# Substitutions in a nanobody against a Blautia obeum HicB antitoxin

The target was a type II toxin-antitoxin system HicB family antitoxin from Blautia obeum.

Target sequence: MNYCIMMKYSAKENCYIVTVPDLPGCMADGKSPNEAYENVKNVIQEWIDTAMAAGRTIPEPSFGQDNF

Starting nanobody, numbered sequentially: DVQLQASGGGSVQAGGSLRLSCVASQNISNVFLLGWYRQVPGSQRERVALIQFKRISYAGSVEGRFTISRDNAKNSIYLQMNNLKPEDSAVYYCRAISDDDYWGQGTQVTVSS

A model of the two together, with the target as the first chain:
């Protein structure tokens, strides 16, 4: 998976929150950065599977791809 | 395309319970995200409870007290709120993400101490 992820710490919730800019509604959280990352990988796969089952277009990775 | 109608708010004493409902105008079986958010004046809308496929997640401040559920036959999602606290007072909005990002109009919850 080459999708960019955005992770931030939420002091209010005391957890790490991850979103996927190219996949609307794809997000996860975790008590550590590693947990949040593992969770979002699973949600990305479920997002793609659901989109395919519903006949929806799978967005290509585009956010953040050009800047290393 | 999708309209979301939230209801069930009201005033309650601390320790009380409320059940919020949100009815969608279209089928919600194949959405990417269903959930409840809340907002107090002057703040951003904040996550309360989400359903993403088979996954359910809660904000830490409500875990163990709130339960999100769905009824696909009625195109509805619910939020059961138990042991309510004054800090739970907010306008509660339902949200659905599918072909686009849809929000309900909100329903006010007020919890007095």
């Amino acid at each position: 998976m080459n999708y960019c992820i955005m992770m931030k710490y939420s002091a209010k919730e005391n957890c790490y929150i991850v979103t996927v800019p190219d996949l609307p509604g794809c997000m996860a959280d975790g008590k550590s950065p590693n947990e949040a990352y593992e969770n979002v990988k699973n949600v990305i796969q479920e997002w793609i599977d659901t989109a395919m089952a519903a006949g929806r277009t799978i967005p290509e990775p585009s956010f953040g791809q050009d800047n290393f | 395309d999708v309209q979301l109608q939230a209801s069930g708010g009201g005033s309650v004493q601390a320790g009380g319970s409320l059940r919020l409902s949100c009815v969608a105008s279209q089928n919600i079986s194949n959405v990417f995200l269903l959930g409840w958010y809340r907002q107090v004046p002057g703040s951003q809308r904040e996550r309360v409870a989400l359903i993403q496929f088979k996954r359910i997640s809660y904000a830490g401040s409500v875990e163990g007290r709130f339960t999100i559920s769905r009824d696909n036959a009625k195109n509805s999602i619910y939020l059961q709120m138990n042991n309510l606290k004054p800090e739970d007072s907010a306008v509660y909005y339902c949200r659905a993400i599918s072909d686009d990002d849809y929000w309900g109009q909100g329903t006010q919850v007020t919890v007095s101490s």

All structures and binding effects here were predicted by computation, not measured.

## Candidate 1

The binder substitutions were L50→F and F53→L in CDR2, and D99→Y in CDR3. L50 had touched target M27, F53 had rested on target E46, W47 and T50, and D99 had grazed target R56.

All told, the variant was predicted to bind no differently, so the starting nanobody remained the working design. F50 and L53 kept the old contacts, suggesting some tolerance for hydrophobic swaps. Y99 packed against target R56 and T57 and hydrogen-bonded to the latter's backbone, without net benefit.

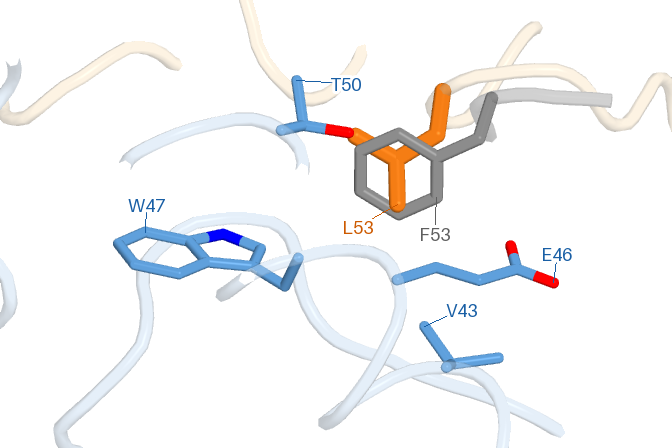
F53→L beside target V43, E46, W47 and T50, with the old side chain gray, the new one orange and target residues blue. Dashes in these pictures mark polar contacts in a single prediction; the text follows the consensus of the predictions, so the two can differ.

## Candidate 2

F32→M in CDR1 came with F53→V. F32 had lain against target W47, T50, A51 and R56, next to F53's helical patch.

Of the two, working design and variant, neither was the better predicted binder. M32 lost target T50 and V53 lost target W47, so neither aromatic ring seemed essential.

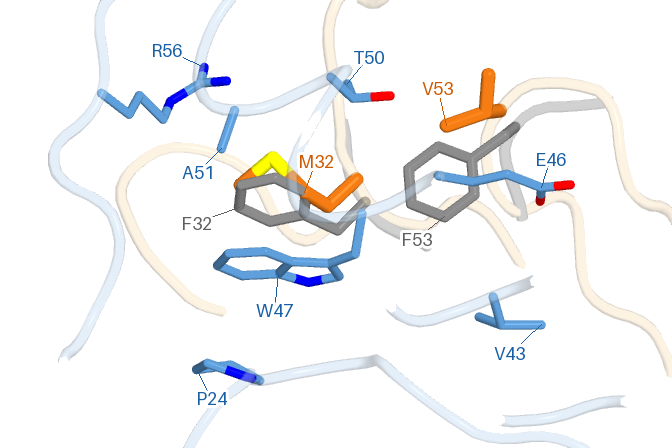
F32→M and F53→V near target E46, W47, T50 and R56.

## Candidate 3

This combined F32→A, L50→R and S98→K. F32 had covered the target W47 patch, L50 had met target M27, and S98 had brushed target R56.

Think of the set as a predicted downgrade to binding. No reliable pose emerged. Lost hydrophobic packing, or positive charges near the target's methionine and arginine, might have been responsible.

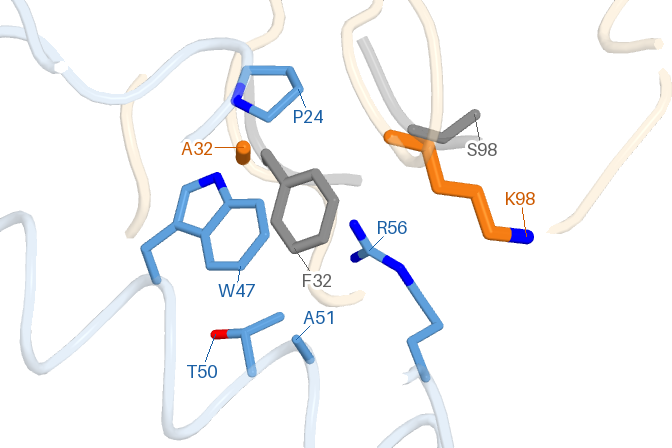
F32→A and S98→K with target W47, T50 and R56.

## Candidate 4

Next came N30→D, F32→L and I97→F. N30 had made a backbone hydrogen bond to target R56, which F32 also touched, while I97 had sat on target P24 and G25.

So, variant versus working design: the variant bound more weakly in the model. D30 lost the hydrogen bond, L32 lost target R56 and F97 lost target G25. A looser hold on both target loops was a plausible cause.

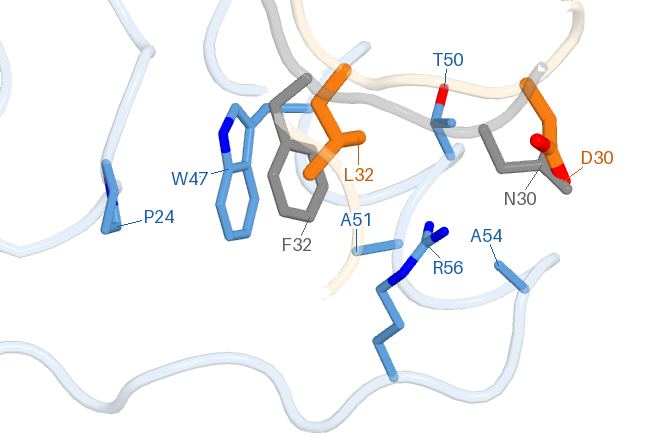
F32→L and N30→D near target W47, T50, A54 and R56.

## Candidate 5

F53→S and D99→E replaced the ring on target E46, W47 and T50 and the aspartate that barely reached target R56.

The variant outperformed the working design in predicted binding and replaced it. S53 only skimmed the helix, but F32 shifted from target A51 and R56 toward G25, V43 and E46. The longer E99 packed against target R56. Either the extra room or the longer acidic reach could have helped.

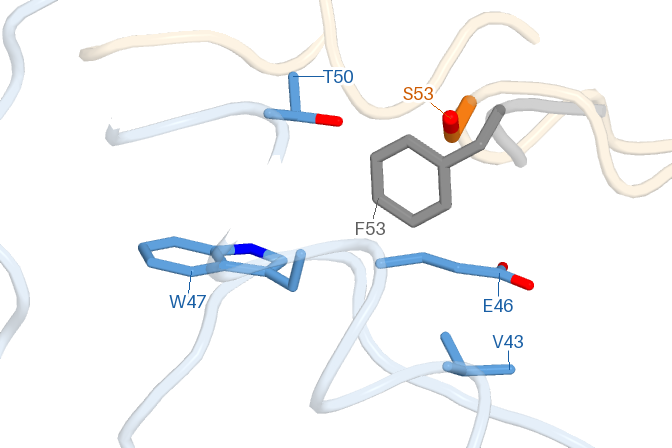
F53→S beside target V43, E46, W47 and T50.

## Candidate 6

The substitutions were S57→F in CDR2, with I97→V and S98→P. S57 had lacked a steady contact, I97 had touched target P24, and S98 had grazed target R56.

Predicted recognition of the target was about equal to the working design's, which stayed. F57 hardly reached target E13 and D29, V97 covered target P24 and G25, and P98 made a backbone hydrogen bond to target R56. These gains may have been offset by losses elsewhere, including R55's packing on target V43.

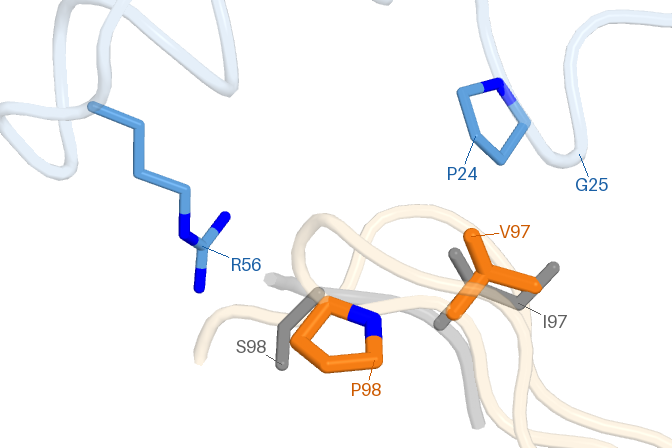
I97→V and S98→P with target P24, G25 and R56.

## Candidate 7

I97→V and S98→P, at the target P24 and R56 contacts, were now joined by V31→A. In CDR1, V31 had only brushed target T50.

All told, this variant was predicted to bind more strongly, and it became the working design. V97 kept target P24, A31 grazed target R56, and P98 again bonded to that arginine, perhaps because proline steadied CDR3. Comparison with candidate 6 suggested that adding A31 or omitting F57 mattered.

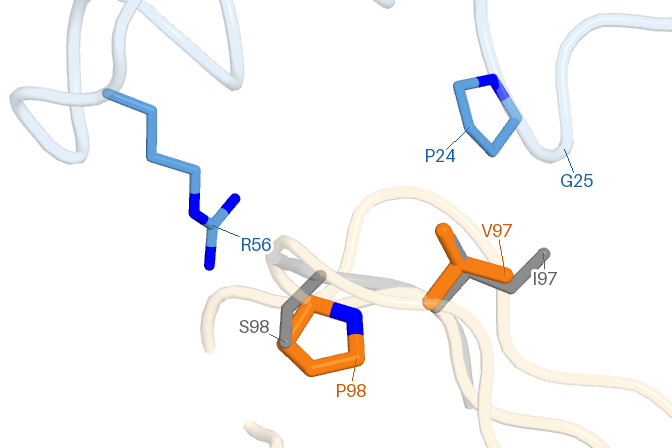
I97→V and S98→P beside target P24, G25 and R56.

## Candidate 8

S53→Q changed a residue lightly touching target T50, while P98→S removed the proline bonded to target R56.

Of the two, the working design was by far the better predicted binder. Q53 hydrogen-bonded to target T50, but S98 lost the backbone bond and framework S61 lost its bonds to target E13. Those losses apparently outweighed the gain.

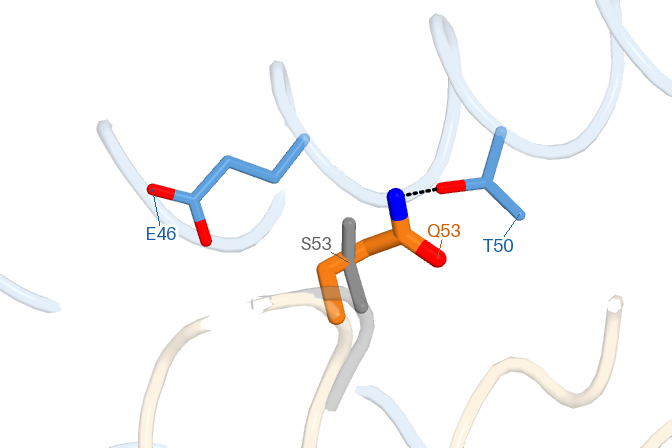
S53→Q near target E46 and T50.

## Candidate 9

P98→L and E99→D both altered contacts with target R56, a backbone bond and side-chain packing respectively.

Think of the pair as neutral for predicted binding; it was not kept. Both new residues barely met the arginine, while D101 gained packing on target P24, possibly compensating. Proline was evidently not indispensable.

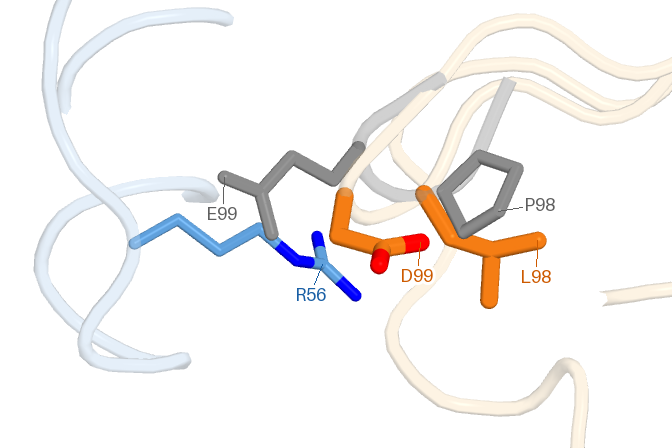
E99→D and P98→L beside target R56.

## Candidate 10

L33→Y in CDR1 accompanied V97→I and P98→L. The old residues had contacted target G25, P24 and R56, respectively.

So, against the working design, the variant was expected to bind much more weakly. Y33 and I97 kept their partners, but the bonds from position 98 to target R56 and S61 to target E13 disappeared. Since candidate 9 tolerated L98, extra bulk against the target P24–G25 loop was a reasonable suspect.

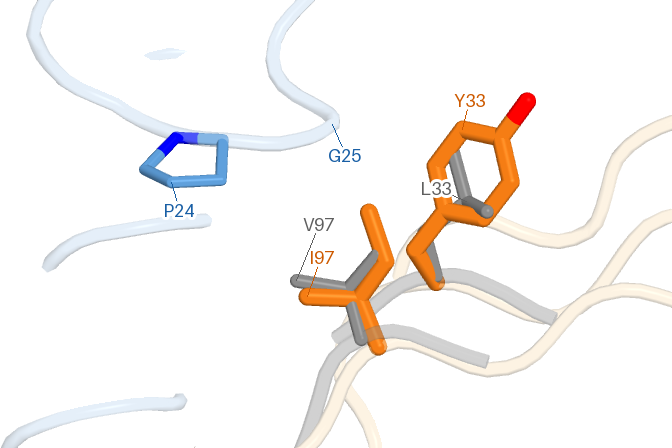
V97→I and L33→Y against target P24 and G25.

## Candidate 11

This combined F32→T, L33→T and L50→I. F32 had spanned target G25, V43, E46, W47 and T50; L33 had touched target G25, and L50 target M27.

In the prediction, the variant outperformed the working design and took its place. T32 hydrogen-bonded to target W47 and packed on W47, T50, A51 and R56. T33 bonded to the target G25 backbone, and I50 kept target M27. Elsewhere, Q44 gained a bond to target K8 and V97 one to target R56. Threonine probably suited this surface by offering both compact packing and a hydroxyl, though no substitution was tested alone.

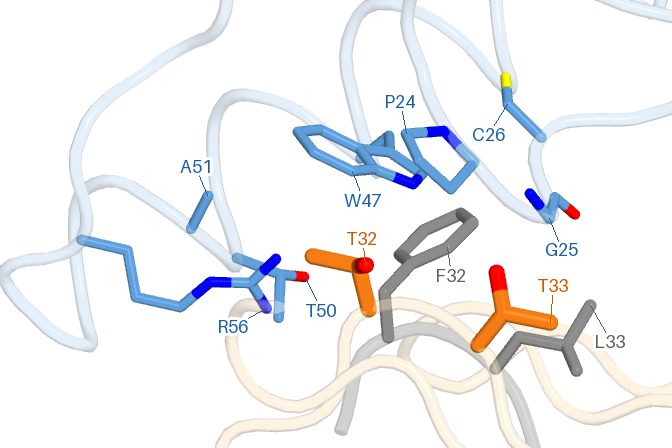
F32→T and L33→T with target G25, W47, T50 and R56.

## Candidate 12

The substitutions were N30→D, Q52→T and P98→Y. N30 and P98 had made backbone bonds to target R56, and Q52 had bonded to the target M27 backbone.

Predicted recognition was far poorer than in the working design. D30 preserved its contacts, but the shorter T52 switched to target E46 and Y98 barely met target R56. Losing two anchors probably hurt.

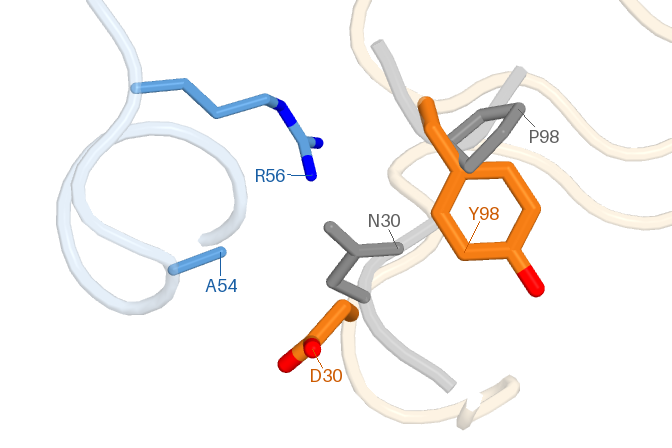
N30→D and P98→Y near target A54 and R56.

## Candidate 13

V97→I, P98→F and D101→K all fell in CDR3. V97 and D101 had packed on target P24, and V97 and P98 had bonded through backbone to target R56.

All told, the variant was predicted to bind far more weakly. Packing on target P24 survived and F98 leaned on target R56, but both backbone bonds vanished. Packing seemed a poor replacement, and the charge reversal may have contributed.

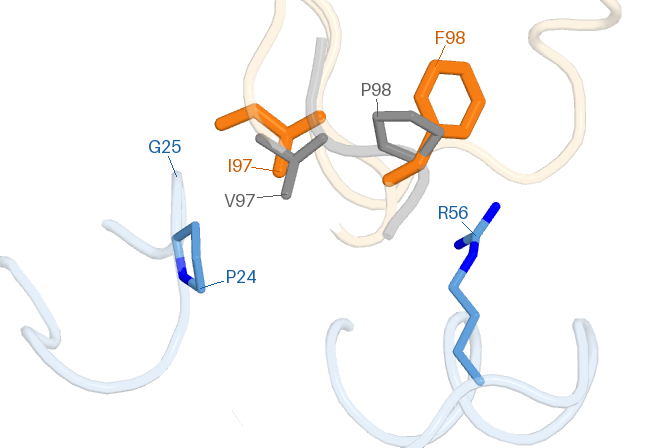
V97→I and P98→F with target P24, G25 and R56.

## Candidate 14

A31→F and T32→W changed CDR1, where A31 had skimmed target T50 and R56 and T32 had bonded to target W47.

Of the two, the working design was the much stronger predicted binder. F31 found no steady partner, and W32 kept only packing on target W47 and T50. The large rings probably fitted poorly against the helix.

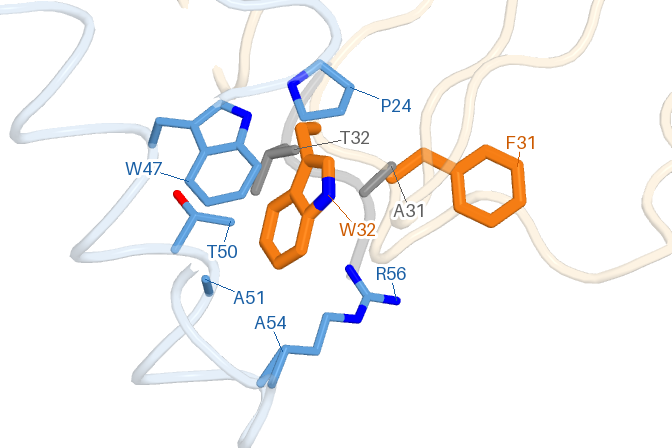
T32→W and A31→F near target W47, T50, A51 and R56.

## Candidate 15

T32→F, V97→I and E99→D restored three starting residues. T32 had bonded to target W47, while V97 and E99 had both engaged target R56.

Think of this as a large predicted downgrade. F32 packed along the helix without a hydrogen bond. D99 kept a salt bridge to target R56, but positions 97 and 98 lost their backbone bonds to it, again pointing to the value of those polar contacts.

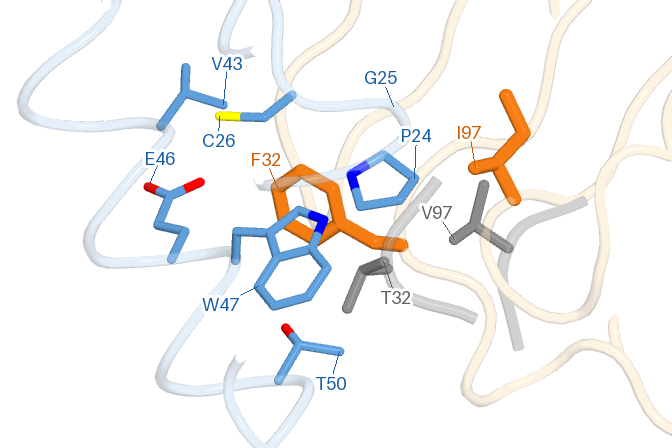
T32→F and V97→I with target P24, G25, W47 and T50.

## Candidate 16

Next were N30→Q, I50→L and Q52→Y. N30 had contacted target A54 and R56, while I50 and Q52 had held target M27.

So, variant versus working design: modelled binding was much weaker in the variant. L50 kept target M27, Q30 moved to target T50, and Y52 packed on target A28, D29 and V43, hydrogen-bonding to D29. The new contacts apparently came at the expense of better ones.

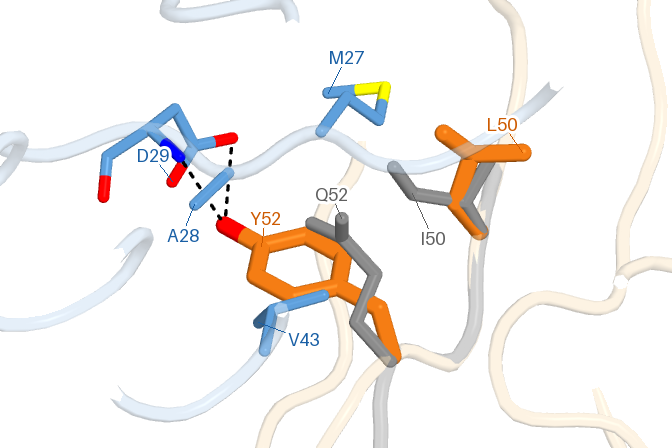
Q52→Y and I50→L near target M27, A28, D29 and V43, with the old binder laid onto the new pose.

## Candidate 17

This combined R55→N, A59→Y and D101→N. R55 had packed on target V43 and formed a salt bridge with target E46; A59 had grazed target E13, and D101 had touched target P24.

The variant badly underperformed the working design in predicted binding. With no dependable pose, the cause stayed uncertain, though removing the salt bridge was one possibility.

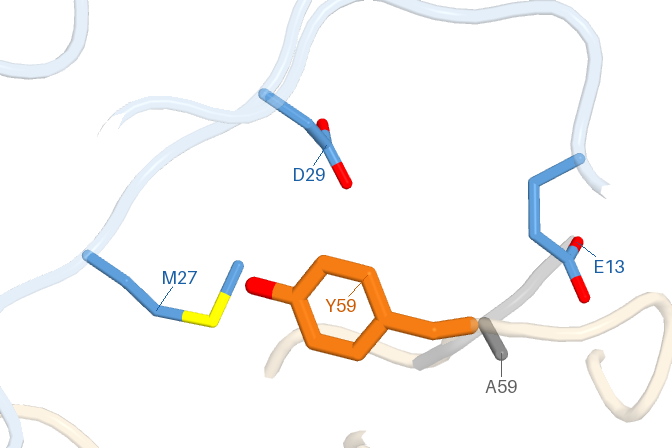
A59→Y near target E13, M27 and D29, with the variant laid onto the earlier design's pose.

## Candidate 18

T32→V, P98→G and D101→N replaced residues contacting target W47, R56 and P24, respectively.

Predicted recognition was much poorer than in the working design. V32, shaped like threonine but lacking its hydroxyl, packed without bonding to target W47. Both CDR3 backbone bonds to target R56 disappeared, perhaps through glycine's flexibility, and N101 had no steady contact.

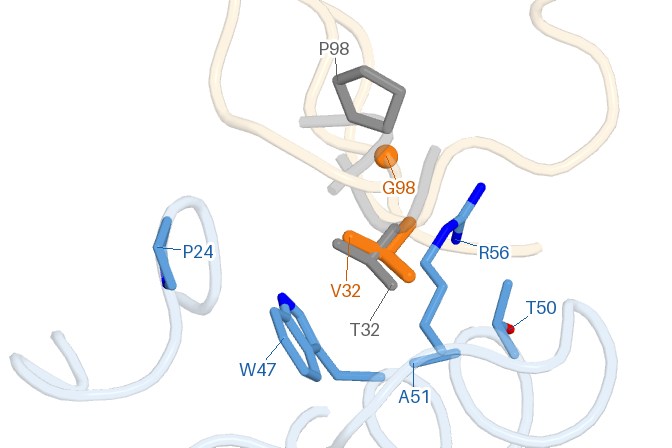
T32→V and P98→G with target W47, T50, A51 and R56.

## What this target wants

Candidate 11 was the best design overall, with far stronger predicted binding than the start. It carried V31→A, F32→T, L33→T, L50→I, F53→S, I97→V, S98→P and D99→E.

Final sequence: DVQLQASGGGSVQAGGSLRLSCVASQNISNATTLGWYRQVPGSQRERVAIIQSKRISYAGSVEGRFTISRDNAKNSIYLQMNNLKPEDSAVYYCRAVPEDDYWGQGTQVTVSS

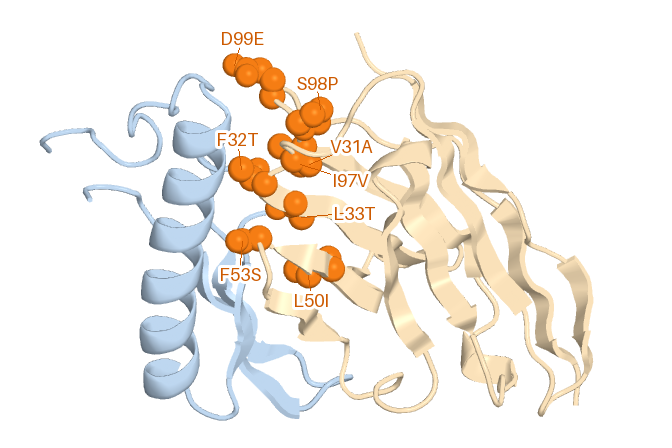
The final complex, with the target pale blue, the binder pale orange and side chains that differ from the start as orange spheres.

The predictions favored compact hydrogen-bonding residues at binder positions 32 and 33, facing target W47 and G25, with small neighbors at 31 and 53. Target R56 was a hub, held by backbone bonds from N30, V97 and P98 and a salt bridge from E99. Target M27 suited a hydrophobic residue at 50 and a backbone bond from Q52. The preferred design also kept salt bridges from binder R55, R47 and E46 to target E46, D29 and K12, respectively.

The predictions generally disfavored large aromatics at 31–33 and 52, and combinations that gave up the bonds to target W47 or R56. Because substitutions always came in groups, these preferences remained inferences.